# Side-chain substitutions in a nanobody modelled against L-rhamnose mutarotase

Target, bacterial L-rhamnose mutarotase: MPAPRTPRRVASVIRLRPEHAERYRELHRAVPGPVLDALSRAHVTNYSIFLRDHTLFAYFEYTGDDYEADMAAIAADPETQQWWTLTDPCQQPLDSAQPGERWVTGAELFPLY

Starting nanobody: EVQLQASGGGFVQPGGSLRLSCAASGATSSISVVGWFRQAPGKEREFVSAIIIKGSDSHYYADSVKGRFTISRDNSKNTVYLQMNSLRAEDTATYYCAWFGFTEERGRFAYWGQGTQVTVSS

Predicted starting complex, target first:
Amino acid sequence: MPAPRTPRRVASVIRLRPEHAERYRELHRAVPGPVLDALSRAHVTNYSIFLRDHTLFAYFEYTGDDYEADMAAIAADPETQQWWTLTDPCQQPLDSAQPGERWVTGAELFPLY
Amino acid sequence: EVQLQASGGGFVQPGGSLRLSCAASGATSSISVVGWFRQAPGKEREFVSAIIIKGSDSHYYADSVKGRFTISRDNSKNTVYLQMNSLRAEDTATYYCAWFGFTEERGRFAYWGQGTQVTVSS
């Protein structure tokens, strides 16, 4: 019996621009099927986005073998890129984000399986 | 940090051709994807094309440009090209390139070049 694959857990944060908050909520009522398919092909599961005040928190699990290759495939997907042109303007990276970053990844402090 | 220089825009008649270039300098080792985007005044930015530059060179195109535009790169230089043939008035826009990378520490990050204007007009 193969051992269960331990998923990589990724949690990240970005701010939601107040003038775009309603648009952002509306967009996420019906995320396009092809965008969901791209995430599934990249072995992304248990993906959730939470909003508190103007802060967005994302969490997902990754079970693939090559994280960089799978993330590159997501970014090269035309439907995903078109989706990001709608969602990216609604977001504001944290002041602590490095150049080019959008979502800032958090360190995992406490896992309970 | 990556710096990007996009160039090659200009005026062209319908049916004509242009080649855009996007040259990168700096620390490019974690860059995996290069994309071209365009934005006309009063419209949202639109995806045009992407190439995966790490590993095999997979190419992707928006439906509106398939068969007319070709993305490519020069491995001896950090430069990506967009060959635009059979240009139409609706291709008029400012064109931007972006370089995307991924690491465990940063997730998705992107560097954007300054735009280059493409105008297709009789």

The site comprises a helical surface spanning target Y67 to D88, the strand residue R8, and a loop from S96 to T105. The nanobody's framework, CDR1 and CDR2 meet the helical surface, while CDR3 touches all three parts.

Structures and the effects of sequence changes are computed predictions, not measurements. Numbering is sequential along each chain, without an antibody scheme. Each round makes substitutions in the baseline, the best nanobody so far.

## 1. CDR3 positions 103 and 111

In a word, the predicted effect of T103->V with Y111->S is neutral. Binder T103 only grazes target Y67, and Y111 rests against target P99. Neither replacement keeps a stable contact, suggesting that these interactions are dispensable here. The baseline is unchanged.

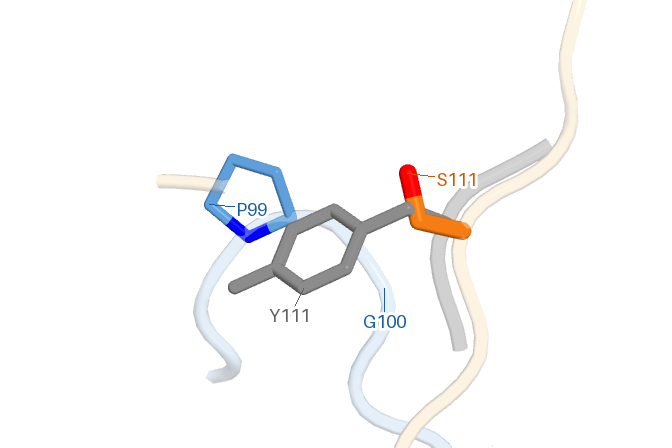
Y111->S near target P99 and G100, with the old side chain gray, the new one orange and target residues blue. These views use one predicted model apiece and draw its polar contacts as dashes; the text goes by what most predictions agree on, which may be fewer bonds.

## 2. CDR3 position 100

Versus the baseline, the F100->Y variant is predicted to bind about equally well. Either ring lies against target Q81, and the added hydroxyl finds no evident partner. The binder keeps F100.

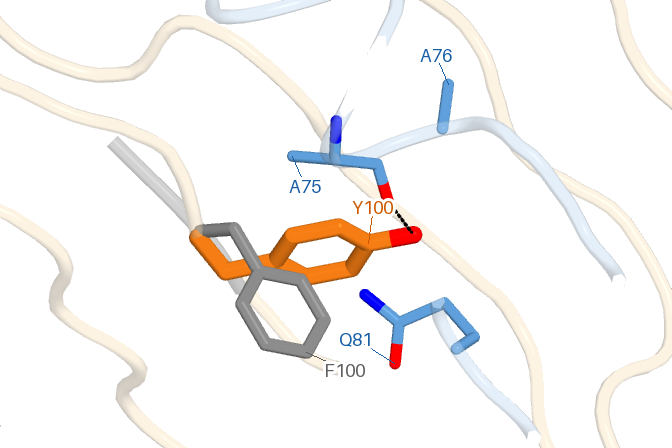
F100->Y with target A75, A76 and Q81.

## 3. Positions 52, 109 and 111

Together, I52->Y, F109->H and Y111->N reduce predicted binding and are discarded. In CDR2, tyrosine extends the isoleucine's contact with target A76 to A72 and A73. In CDR3, H109 keeps target E101 but loses G100, N111 releases target P99, and E104 gains target Y67. Weaker loop packing or an awkwardly bulky Y52 could be responsible, but neither is tested alone.

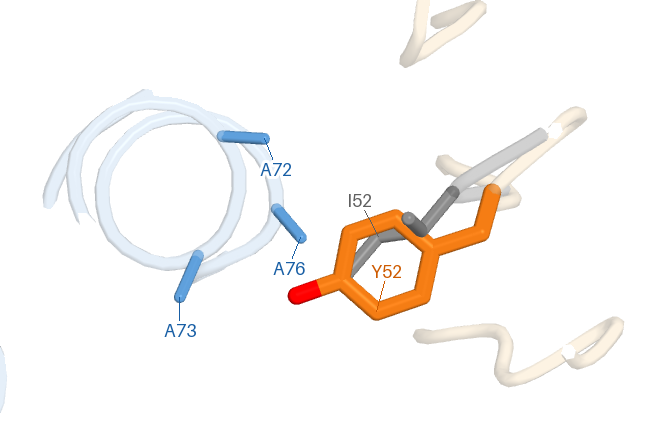
I52->Y beside target A72, A73 and A76.

## 4. CDR3 positions 104 and 105

For E104->Y with E105->M, predicted affinity shows no real departure from the baseline. Y104 exchanges the salt bridge to target R8 for packing against R8, V10 and Y67 and a hydrogen bond to the R9 backbone. M105 forms a backbone hydrogen bond with target T105. Binder F100 and Y111 lose their contacts with target Q81 and P99, possibly offsetting these gains. Neither substitution is retained.

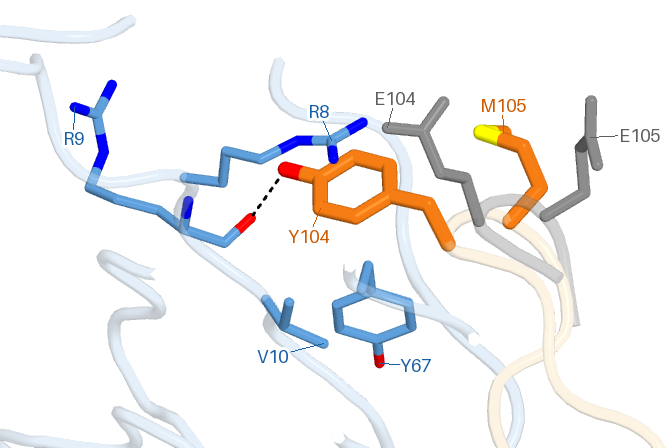
E104->Y and E105->M with target R8, R9, V10 and Y67.

## 5. Positions 52 and 109

The modelled result of I52->L with F109->P is much worse, and the pair is dropped. The original residues touch target A76 and the G100–E101 loop segment, respectively, but the variant cannot be placed reliably on the target. Proline restricts the backbone and may distort CDR3, although leucine's different branching could also matter.

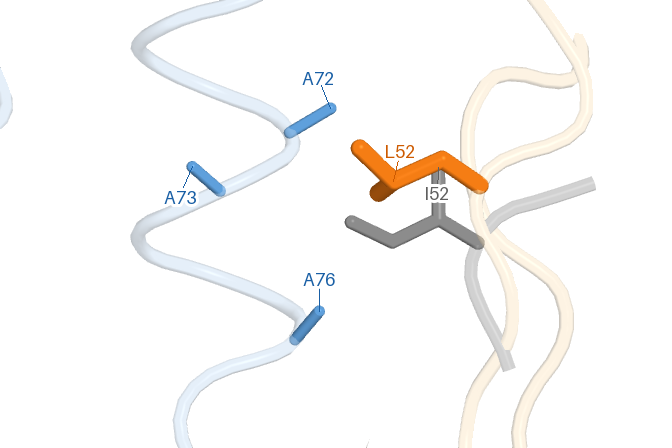
I52->L with target A72, A73 and A76.

## 6. CDR3 positions 102 and 109

The variant carrying F102->I and F109->S is expected to bind about as well as the baseline, which stands. I102 retains target M71 and A72 but no longer reaches A75, while S109 retains target E101 but not G100. Binder Y111 picks up G100, and binder E105 makes a backbone hydrogen bond to target T105. Neither ring seems indispensable, perhaps because neighbours compensate.

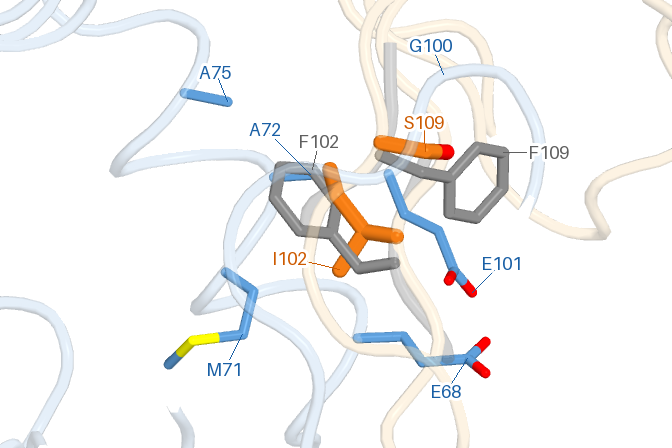
F102->I and F109->S with target M71, A72, A75, G100 and E101.

## 7. CDR3 positions 102 and 110

F102->H with A110->Y does essentially nothing to predicted binding and is not kept. H102 touches target Y67 and M71, giving up A72 and A75. Y110 preserves the backbone hydrogen bond with target G100 and adds packing and hydrogen bonds to target D88 and R102. Binder Y111 also gains G100. These additions may balance a poorer match between polar histidine and the nonpolar helix patch.

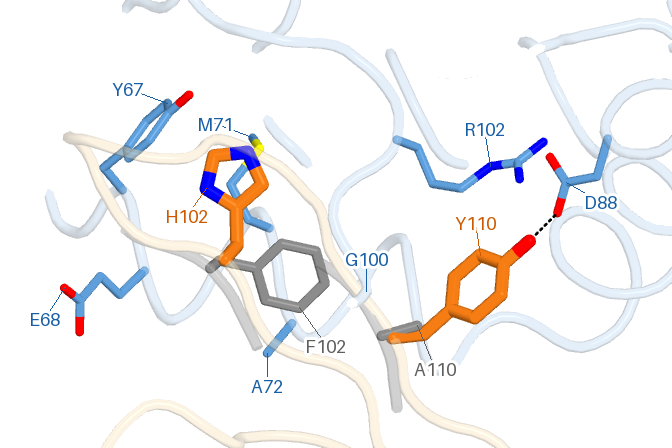
F102->H and A110->Y with target Y67, M71, A72, D88, G100 and R102.

## 8. CDR3 positions 104 and 109

With E104->D and F109->Y, computed affinity remains near the baseline, so neither is adopted. The shorter aspartate preserves the salt bridge to target R8 but loses packing there and sits near the like-charged target E68. Y109 covers target G100 and E101 as phenylalanine does.

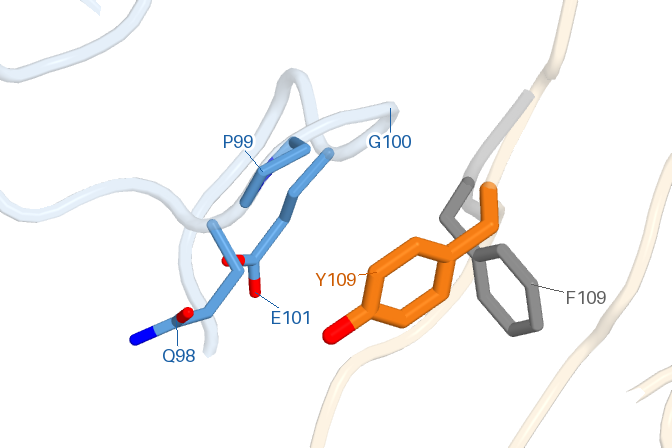
F109->Y along target Q98 to E101.

## 9. CDR3 positions 106 and 111

Overall, R106->A with Y111->M is predicted to be neutral, leaving the baseline in place. A106 still touches target E101 but loses arginine's hydrogen bond to the target P99 backbone. M111 takes over the nonpolar contact with P99. Binder R108 gains packing and a backbone hydrogen bond with target R102, which may compensate.

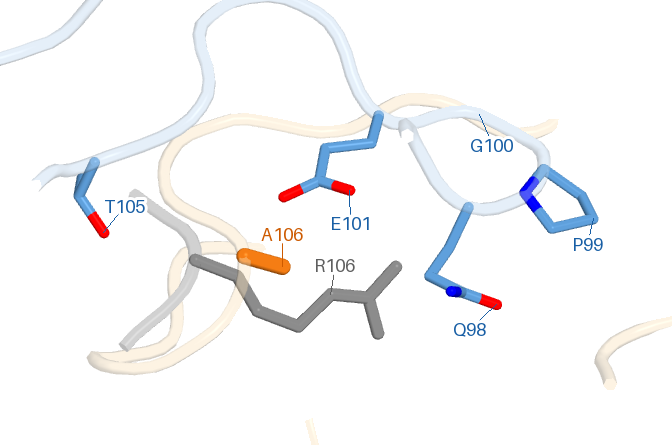
R106->A with target Q98, P99, E101 and T105.

## 10. Positions 29 and 109

Against the baseline, the S29->D, F109->Y variant is predicted to be the stronger binder, and both substitutions are carried forward. CDR1 position 29 makes no lasting contact before or after, and Y109 keeps target G100 and E101. Nearby, binder I31 newly meets target E68 and A69. Because F109->Y brings no gain alongside E104->D in round 8, an indirect effect of D29 on CDR1 is plausible, though not isolated.

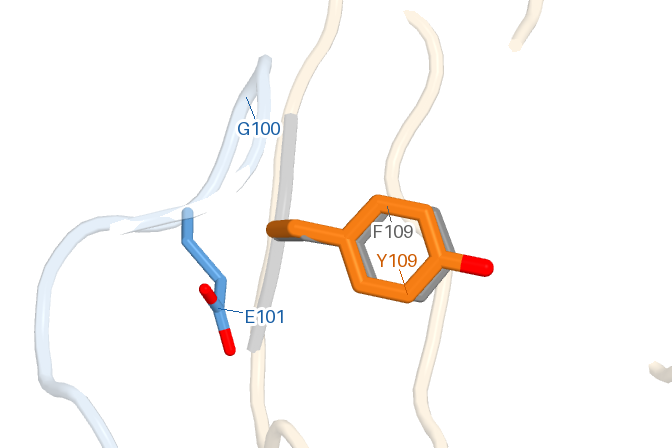
F109->Y against target G100 and E101.

## 11. CDR1 position 33

V33->W sharply reduces predicted binding and is rejected. Valine fits against target A72, A75 and A76, whereas the tryptophan variant yields no dependable binding arrangement. These alanines let the helix approach closely, probably leaving too little room for an indole ring.

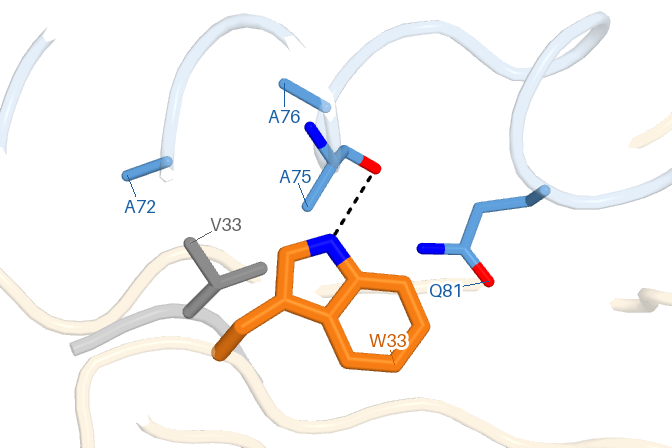
V33->W with target A72, A75, A76 and Q81.

## 12. Positions 33, 106 and 108

Predicted affinity falls far below the baseline with V33->I, R106->V and R108->K, and none is retained. In the baseline, V33 meets the helix alanines, R106 bonds to the target P99 backbone and pairs with E101, and R108 lies against target W84 and pairs with D88. The variant's placement is too uncertain to assign contacts. Crowding at position 33 would agree with round 11, but either arginine replacement could contribute.

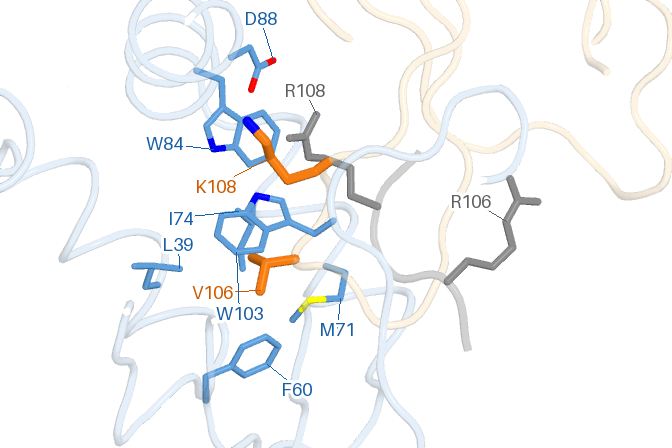
R106->V and R108->K overlaid on the baseline's pose, with target residues including M71, W84, D88 and W103.

## 13. CDR3 position 110

A110->V is best summarized as neutral in the prediction and is set aside. The hydrogen bond with target G100 persists, as expected for a bond between backbones. Binder R106 loses its salt bridge to target E101 without evident cost.

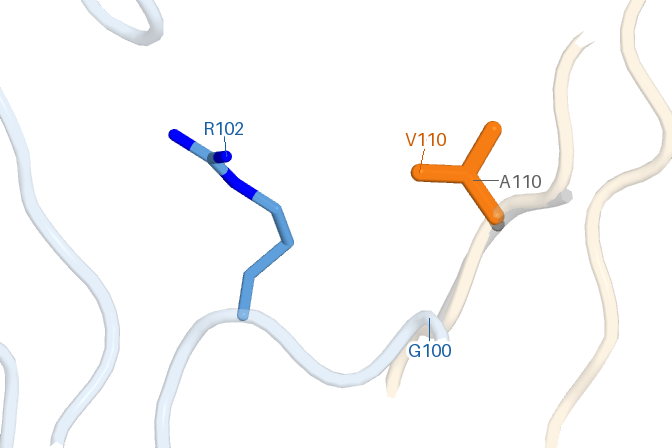
A110->V beside target G100 and R102.

## 14. Positions 58, 103 and 110

The variant combining S58->E, T103->S and A110->V is predicted to bind more strongly and becomes the baseline. CDR2 position 58 remains without a stable contact, S103 brushes target Y67 as threonine does, and V110 keeps the backbone bond to target G100. The contacts do not explain the gain. Since A110->V alone is neutral, the other substitutions or the combination are probably responsible.

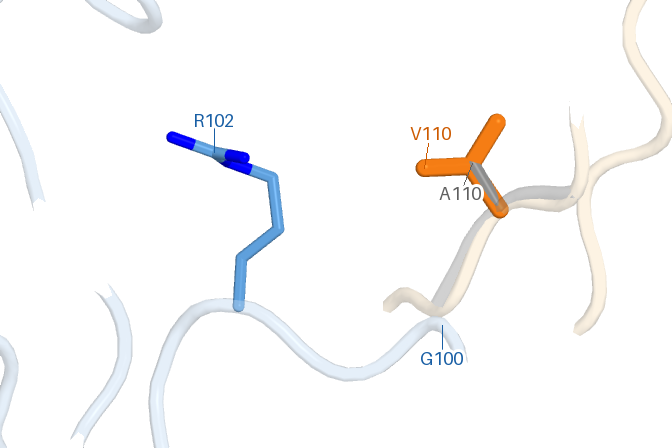
A110->V with target G100 and R102.

## 15. CDR3 positions 103, 104 and 108

S103->I, E104->Q and R108->L together leave modelled binding essentially unchanged and are not adopted. I103 loses the faint contact with target Y67. Q104 and L108 forfeit salt bridges to target R8 and D88, although leucine still lies against W84 and removes a positive charge near target R102. Binder R106 and Y109 gain contacts with target Q98, while binder I31 and F102 release target A69 and A75. Neither salt bridge appears essential in this combination.

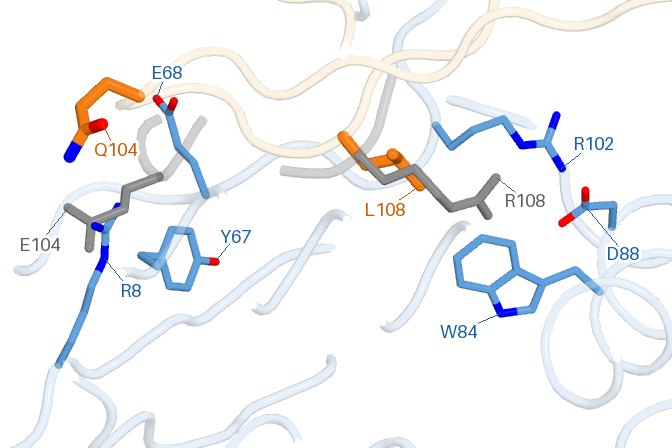
R108->L and E104->Q with target R8, Y67, E68, W84, D88 and R102.

## 16. CDR3 position 101

G101->K improves predicted affinity over the baseline and is retained. Neither residue touches the target consistently, but the binder's neighbouring residues adjust: F100 gains target A75, F102 gains target E68, and E104 forms a backbone hydrogen bond with target R8. Lost are binder E104's contact with target Y67 and the hydrogen bonds from binder E105 and R106 to target T105 and P99. Replacing a flexible glycine may favor a CDR3 shape that better fits the helix.

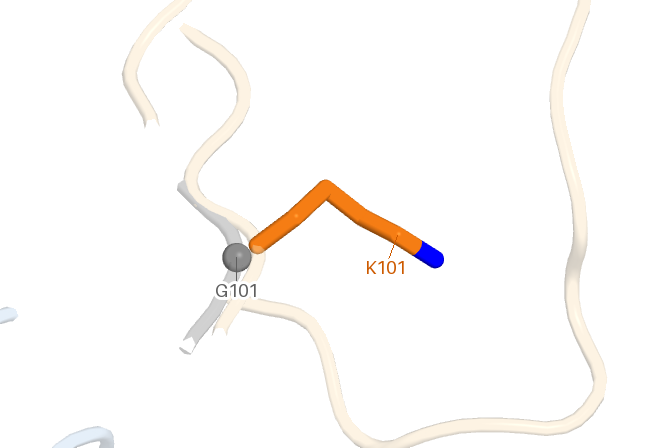
Close-up of G101->K, with no target residue near enough to be drawn.

## Final design and target preferences

The best design carries S29->D, S58->E, G101->K, T103->S, F109->Y and A110->V. It has a confidently modelled interface and is predicted to bind far better than the starting nanobody.

Final sequence: EVQLQASGGGFVQPGGSLRLSCAASGATDSISVVGWFRQAPGKEREFVSAIIIKGSDEHYYADSVKGRFTISRDNSKNTVYLQMNSLRAEDTATYYCAWFKFSEERGRYVYWGQGTQVTVSS

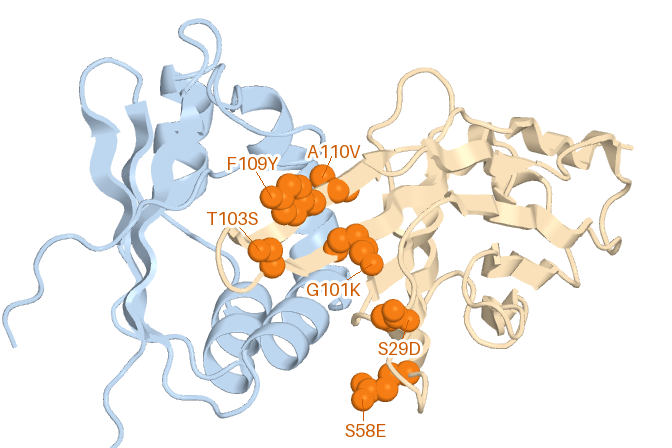
The final complex, with the target pale blue, the binder pale orange and substituted side chains as orange spheres.

The predictions favor close nonpolar packing over target A72, A75 and A76, supplied by compact V33 with binder I31, A50, I52, F100 and F102. Framework aromatics F37, F47 and Y60, never varied here, extend coverage to target P78 and Q81.

At the target loop, the favored design has a backbone hydrogen bond from binder position 110 to G100, flanked by Y109 and Y111, with binder R106 pairing with target E101. These side chains tolerate some replacement, as do binder E104 near target R8 and binder R108 against target W84. Extra contacts do not guarantee a predicted gain, and every improving round includes a position without stable target contact, as with D29, E58 and K101.

The predictions argue most clearly against bulk at binder position 33. Replacing I52, or placing proline at 109, also warrants caution, although those substitutions are tested only in combination.